Q: What is the target, and where does the binder sit on it?

A: It is an MmcQ/YjbR family DNA-binding protein from a Chloroflexota bacterium. The site is an acidic patch, mostly loops, with a little helix and strand. The binder is a nanobody, and all structures and effects on binding here are computed, not measured.

Q: The target sequence is: MPEFTHDPEMEPVLDNLMAGMPHVTKGKMFGYPGYKVNGKLAVGLFDVGLTAKVGAEKAQEVIGQPGVQAFEPMPGRVWKDWVHIVEDNLDDYAKHRALYEFAVQYVAENG

The starting nanobody is: DVQLQASGGGSVQAGGSLRLSCVASQNLLDFTMLGWYRQVPGSQRERVALIRPGGEIYAGSVEGRFTISRDNAKNSIYLQMNNLKPEDSAVYYCRASNDEVYWGQGTQVTVSS

Computed backbone of the complex, before any changes:
Amino acid sequence: MPEFTHDPEMEPVLDNLMAGMPHVTKGKMFGYPGYKVNGKLAVGLFDVGLTAKVGAEKAQEVIGQPGVQAFEPMPGRVWKDWVHIVEDNLDDYAKHRALYEFAVQYVAENG
Amino acid sequence: DVQLQASGGGSVQAGGSLRLSCVASQNLLDFTMLGWYRQVPGSQRERVALIRPGGEIYAGSVEGRFTISRDNAKNSIYLQMNNLKPEDSAVYYCRASNDEVYWGQGTQVTVSS
């Protein structure tokens, strides 16, 4: 598997977005900062932006909206339950707050 | 410590070009991401262009007009800015990162209509 990368500048952005969310713990998976629910990653850093596990139905619904794309961590391998959120302006990550909240609830309910 | 020295800003009329330069105090290969950000007063910094393991990424507002490049022998990162528009006016910051993020001083770009 290729080694994942992340932008360290996004860690404070993620921390601020996740502040006050219930039932999350900050952790690391494969060296990447992320927020977990019941030990499973819900929202984390990837490449230049963020990933969120929202389930296949929600992912299919939101992929293609501005800043929201399919999560393809390996070439040719889309992780259907996940989206990749990329914004040019750091302020715009807050526009996706409902999606981060959805991811936390989704992982809490579905593991 | 890592130091980044940005230069090349200035005032130009719309449609003009500028080339920004950033010299790092150490080997560029020590970093996983290299790039340029910009900031107008009252806003967060906007990513303009970044070199990282997946290649180059550009802000949608500058794609096709700006080109990021690097010269490892000179420890330098460049931003060629063509067809400049008034909305490109900002302080431009070069940035390098590995486990830490390092910022240069800003260089002002002012584009008049």

How are the residues numbered?

A: Sequentially along each chain, not by an antibody scheme. Each trial substitutes residues in the nanobody and is compared with the working design, the best one so far.

Q: The first trial changes aspartate 99 to tyrosine in CDR3, where the aspartate grazes the target's Pro8. Should I expect binding to stay intact or change?

A: Expect a change for the worse. The variant has no reliable modelled pose, and so faint an original contact does not explain why.

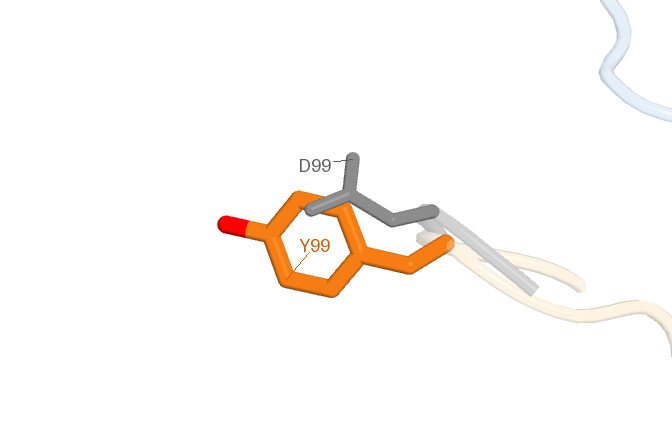
Aspartate 99 to tyrosine, with the old side chain gray and the new one orange; target residues, blue in these close-ups, are too distant to appear here. These views use one predicted model apiece and draw its polar contacts as dashes; the discussion ignores those that don't recur across predictions.

Q: Arg95, also in CDR3, forms a salt bridge with the target's Asp7. Is arginine 95 to glutamine a gain-of-affinity substitution?

A: No, predicted affinity falls, and the nanobody's placement becomes uncertain. Glutamine can donate hydrogen bonds, but it is shorter and neutral, so it probably cannot replace the charge pair.

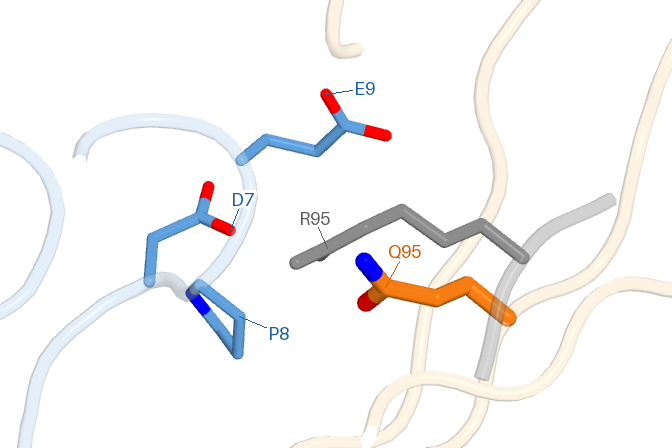
Arginine 95 to glutamine, beside the target's Asp7, Pro8 and Glu9.

Q: Leu50 in CDR2 lightly touches the target's Asp7 and Val48. Gain, loss or no change from leucine 50 to phenylalanine?

A: A predicted loss, with no dependable binding arrangement. A light contact need not mean spare room, and the rigid ring may fit poorly here.

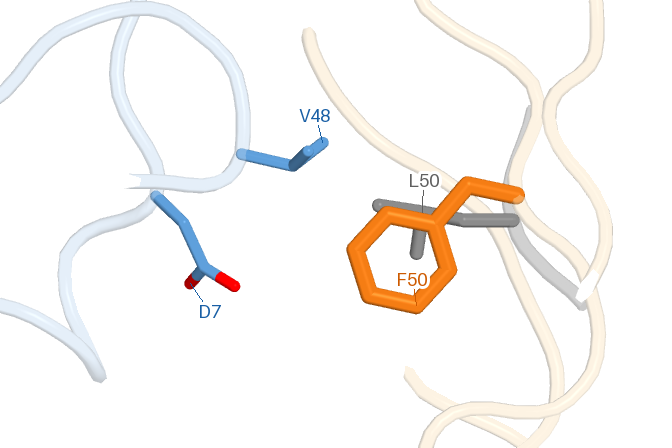
Leucine 50 to phenylalanine, with the target's Asp7 and Val48.

Q: Arg52 in CDR2 makes a salt bridge to the target's Asp47. Does arginine 52 to lysine send binding up, down or leave it flat?

A: Down, in the prediction, and no clear pose emerges. Lysine keeps the positive charge, so arginine's reach and its flat guanidinium group, which can engage both carboxylate oxygens, probably matter too.

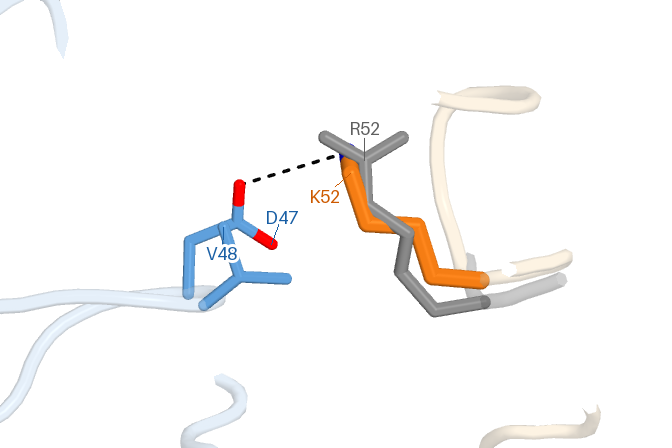
Arginine 52 to lysine, near the target's Asp47 and Val48.

Q: Back to Asp99 and its faint contact with the target's Pro8. How does aspartate 99 to tryptophan stack up against the working design?

A: Behind it on predicted binding, without a trustworthy pose. A large aromatic ring offers plenty of packing surface, but nothing suggests it finds a partner here.

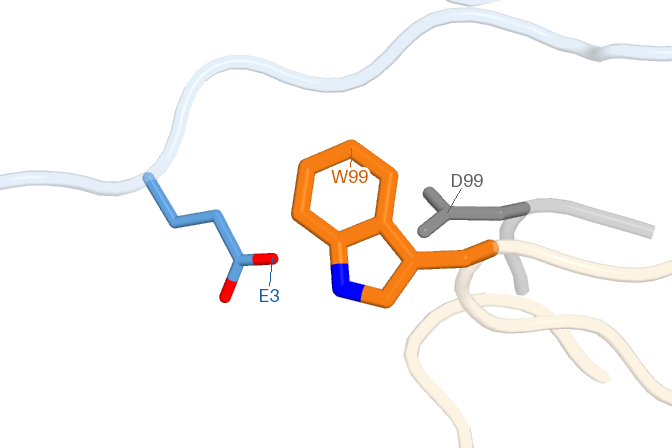
Aspartate 99 to tryptophan, with the target's Glu3.

Q: Met33 in CDR1 rests against the target's His6 and Asp7. Would methionine 33 to glutamate hurt the binder's grip?

A: Yes, it is predicted to weaken binding, and the docking becomes unreliable. The likely cause is swapping a nonpolar packing surface for a negative charge right beside the target's Asp7.

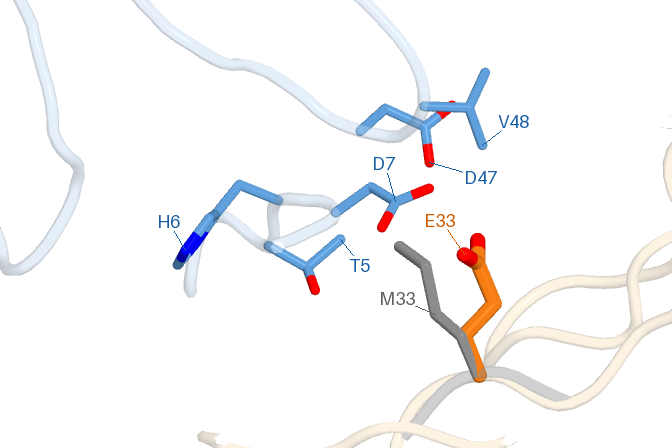
Methionine 33 to glutamate, laid onto the earlier design's pose, with the target's His6, Asp7 and Asp47.

Q: Should I expect arginine 52 to leucine, at the salt bridge with the target's Asp47, to leave binding intact or change it?

A: Expect it to worsen, with no settled pose. Leucine offers a carboxylate neither charge nor hydrogen bonds, and hydrophobic contact apparently does not compensate.

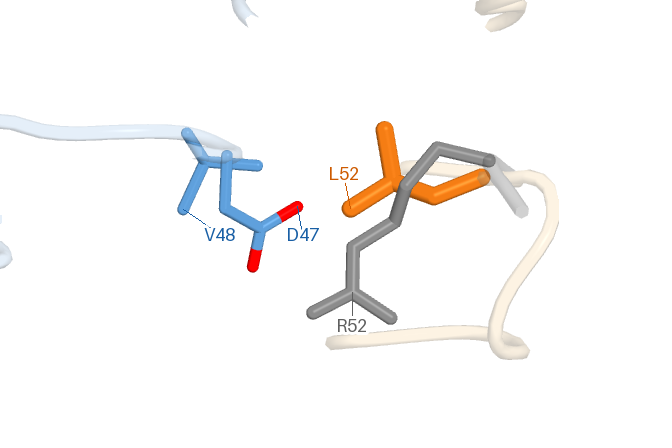
Arginine 52 to leucine, overlaid on the earlier design's pose, near the target's Asp47 and Val48.

Q: Is arginine 52 to glutamine, again at the partner of the target's Asp47, a gain-of-affinity substitution?

A: No, computed affinity drops, and the complex is poorly defined. A neutral amide is probably too weak a partner for that aspartate.

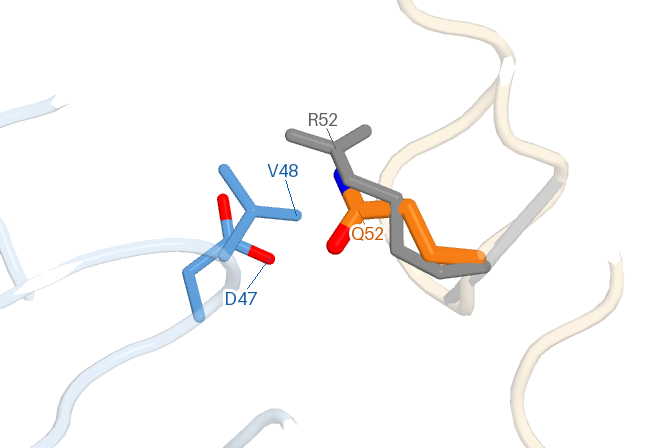
Arginine 52 to glutamine, placed on the earlier design's pose, with the target's Asp47 and Val48.

Q: Gain, loss or no change from arginine 52 to tyrosine, at the same bridge to the target's Asp47?

A: A loss is predicted, with no convincing fit. Tyrosine is long and carries a hydrogen-bonding hydroxyl, but that seems no match for a charged guanidinium.

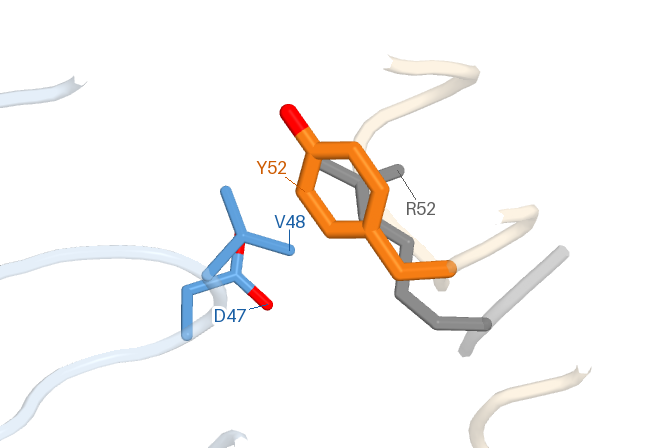
Arginine 52 to tyrosine, beside the target's Asp47 and Val48.

Q: Next is aspartate 99 to leucine, at the residue that skims the target's Pro8. Is binding up, down or flat?

A: Predicted down, and the pose is uncertain. Leucine is much nearer aspartate's size than the aromatics are, so bulk alone is an unlikely cause. The aspartate may support the CDR3 loop's shape, though the contacts cannot show that.

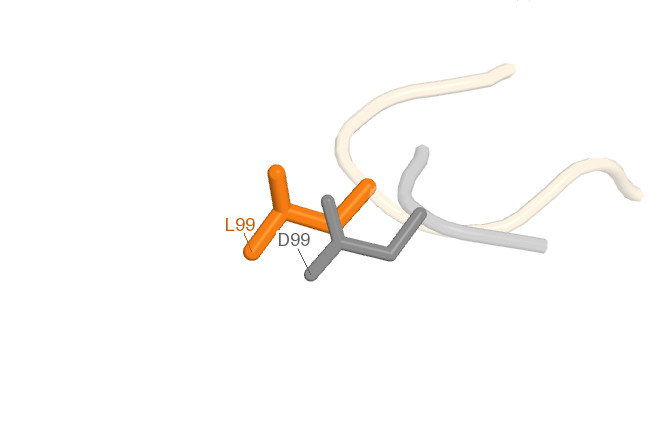
Aspartate 99 to leucine, with no target residue near enough to draw.

Q: How does leucine 50 to arginine compare with the working design, given that the leucine brushes the target's Asp7 and Val48?

A: It falls behind in the prediction and finds no secure placement. A nearby aspartate does not guarantee a salt bridge. Arginine and phenylalanine are both larger than leucine, so space may be limiting.

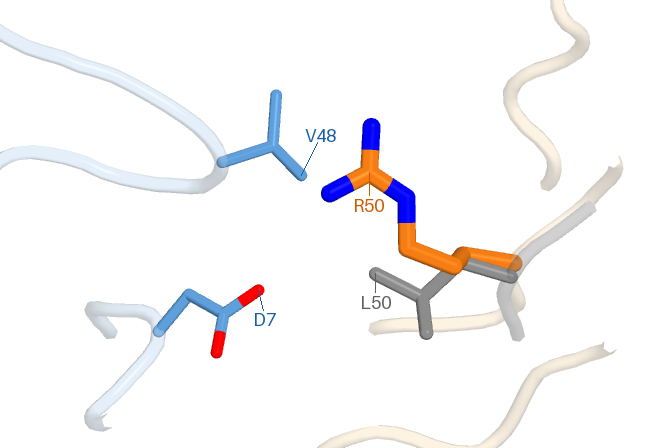
Leucine 50 to arginine, near the target's Asp7 and Val48.

Q: Would arginine 52 to asparagine, at the contact with the target's Asp47, hurt the grip?

A: Yes, modelled binding weakens, and the orientation is left in doubt. Asparagine is short and uncharged, so it probably lacks both the reach and the attraction.

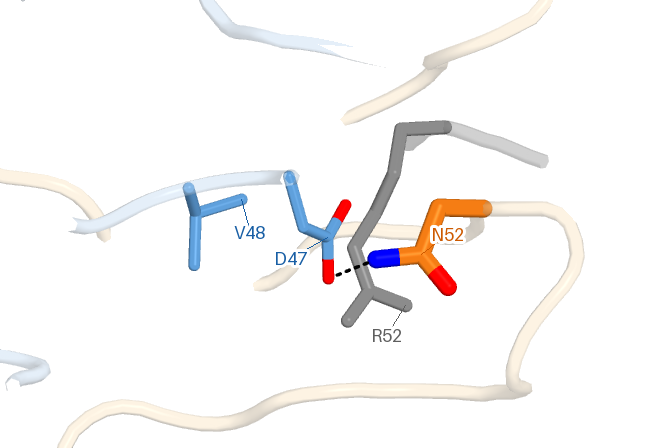
Asparagine replacing arginine 52, with the target's Asp47 and Val48.

Q: Should I expect arginine 95 to leucine, at the salt bridge with the target's Asp7, to preserve binding or change it?

A: Expect weaker binding, with no credible pose. Polar glutamine and nonpolar leucine fare alike here, which points to the lost charge pair as the shared cause.

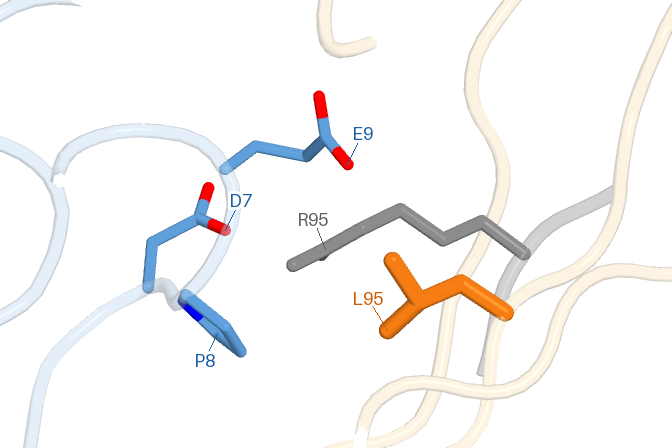
Arginine 95 to leucine, with the target's Asp7, Pro8 and Glu9.

Q: Gly54 in CDR2 has no steady contact with the target. Is glycine 54 to methionine a gain-of-affinity substitution?

A: Yes, predicted affinity improves greatly, and this becomes the working design. Met54 packs against the target's Phe46 and Asp47, and the nanobody's Met33 and Arg52 now also pack against that aspartate. A flexible, nonpolar side chain suits an aromatic neighbor and probably fills space that glycine leaves empty.

Some framework contacts go. The nanobody's Gln44 leaves the target's Asp91, and its Arg47 loses a backbone hydrogen bond to the target's Asp88. Its Glu46 also no longer sits close to Asp88, which may relieve repulsion.

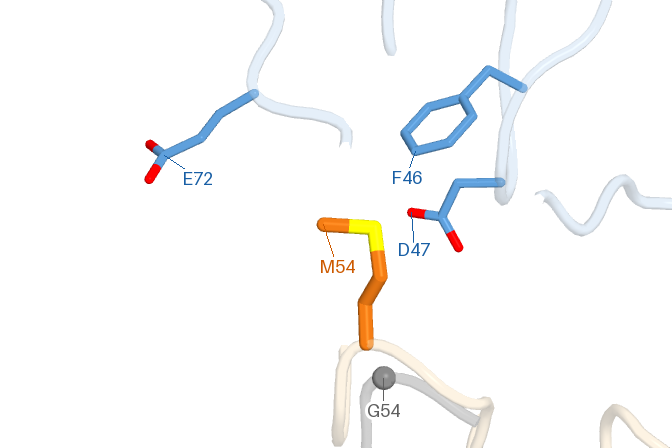
Glycine 54 to methionine, with the target's Phe46, Asp47 and Glu72.

Q: Ala59 in CDR2 now only just touches the target's Asp88. Gain, loss or no change from alanine 59 to leucine?

A: A predicted gain, so Leu59 joins Met54 in the working design. The leucine packs against the target's Asp88, and Met54 picks up the target's His84. The longer side chain probably closes a gap, since even an aspartate has carbon atoms to pack against.

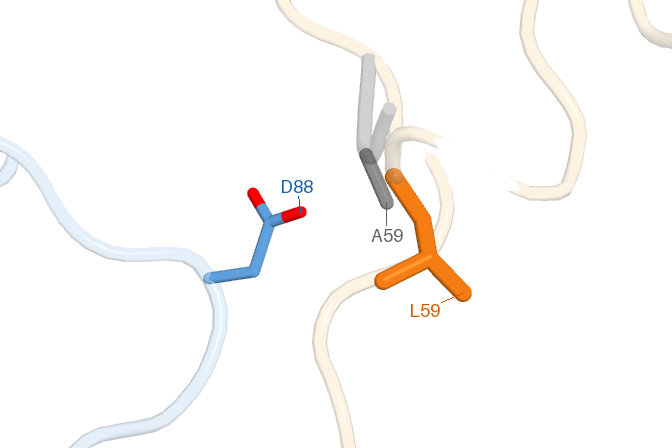
Alanine 59 to leucine, beside the target's Asp88.

Q: Thr32 in CDR1 makes glancing contact with the target's Thr5. With threonine 32 to histidine, is binding up, down or flat?

A: About flat in the prediction, so the working design keeps its threonine. His32 does pack against the target's Thr5, but the fuller contact seems to add little, perhaps because it lies at the edge of the site.

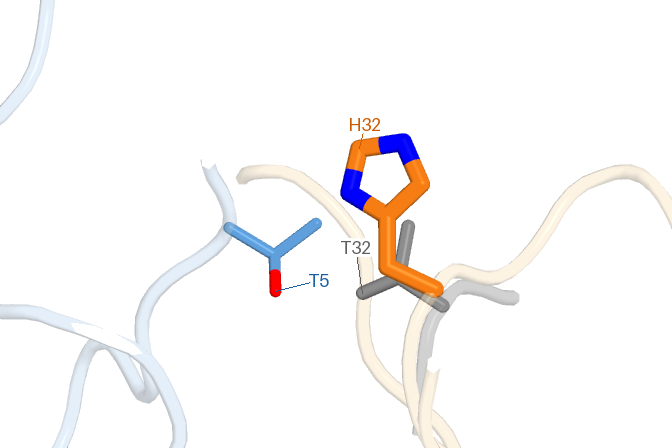
Threonine 32 to histidine, next to the target's Thr5.

Q: Now methionine 33 to phenylalanine comes together with serine 97 to alanine. Met33 lies against the target's His6, Asp7 and Asp47, while Ser97 in CDR3 has no steady contact. How does the pair stack up against the working design?

A: Ahead of it on predicted binding, and both are carried forward. Phe33 keeps the same three partners, Ala97 packs against the target's Pro8, and the framework's Tyr37 gains a hydrogen bond to the target's Glu9. The nanobody's Arg47 loses its salt bridge to the target's Asp88, while its Pro53 and Met54 lose touch with the target's Thr5 and His84, respectively.

A ring may pack more firmly than methionine, and a methyl group suits proline's nonpolar surface. Neither substitution is tried alone, so the credit cannot be divided.

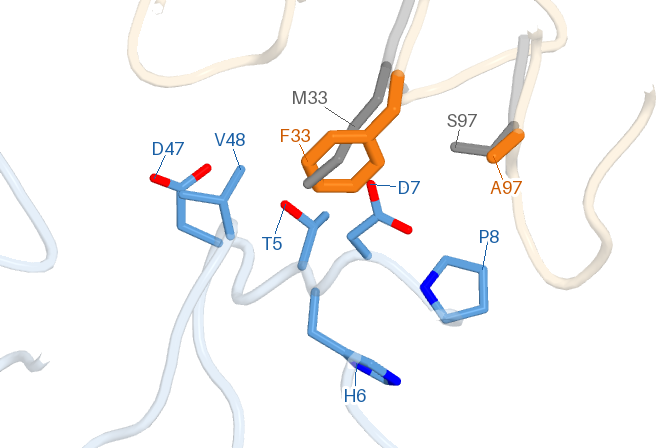
Methionine 33 to phenylalanine and serine 97 to alanine, with the target's His6, Asp7, Pro8 and Asp47.

Q: Phe33 packs against the target's His6, Asp7 and Asp47, and Arg95 pairs with that same Asp7. Would phenylalanine 33 to aspartate plus arginine 95 to asparagine hurt the grip?

A: Yes, predicted binding is far weaker, and no reliable complex emerges. The pair puts a negative charge near two target aspartates and removes a positive partner. Either could hurt, judging by earlier trials, but their shares are unknown.

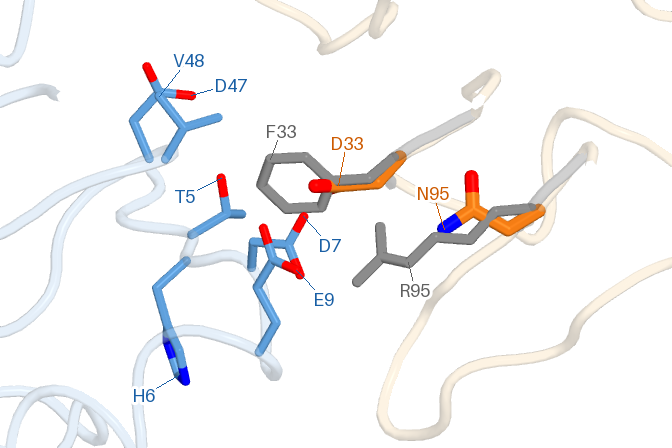
Phenylalanine 33 to aspartate and arginine 95 to asparagine, laid onto the earlier design's pose, with the target's His6, Asp7 and Asp47.

Q: Arg52 now both packs against the target's Asp47 and forms a salt bridge with it. Should I expect arginine 52 to phenylalanine to leave binding intact or change it?

A: Expect a large change for the worse, with no well-defined pose. A ring could supply packing but not the salt bridge, and the improvements elsewhere apparently cannot make up for it.

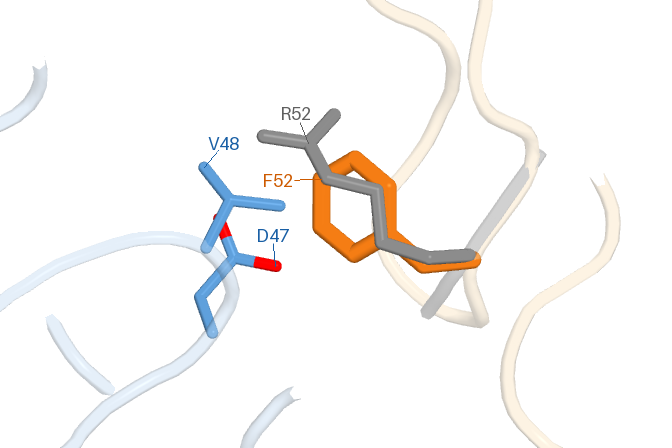
Arginine 52 to phenylalanine, overlaid on the earlier design's pose, near the target's Asp47 and Val48.

Q: Which design is best overall?

A: The one carrying Phe33, Met54, Leu59 and Ala97. It is predicted to bind far better than the start, and its interface is modelled with confidence.

Its sequence is: DVQLQASGGGSVQAGGSLRLSCVASQNLLDFTFLGWYRQVPGSQRERVALIRPMGEIYLGSVEGRFTISRDNAKNSIYLQMNNLKPEDSAVYYCRAANDEVYWGQGTQVTVSS

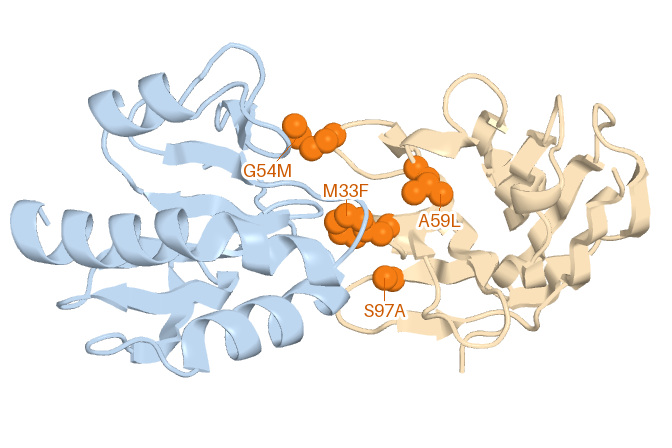
The whole final complex, with the target pale blue, the binder pale orange and the side chains that differ from the start as orange spheres.

Q: What does this target want from a binder?

A: The predictions favor arginine at binder positions 52 and 95, paired with the target's Asp47 and Asp7. Around those salt bridges they favor nonpolar packing: methionine at 54 against the target's Phe46 and Asp47, which gives the largest predicted gain, and leucine at 59 against its Asp88. Phenylalanine at 33 and alanine at 97 are favored as a pair, covering the target's His6, Asp7, Asp47 and Pro8.

The nanobody's framework also takes part, although these positions are untested. Tyr37 hydrogen-bonds to the target's Glu9, Arg47 to the backbone of its Glu87, and the backbone of Gly60 to its Asp88.

On the binder, the predictions argue against replacing Arg52, even with lysine, or neutralizing Arg95. They also disfavor an acidic residue at 33, a larger one at 50, and a hydrophobic or aromatic one in place of Asp99.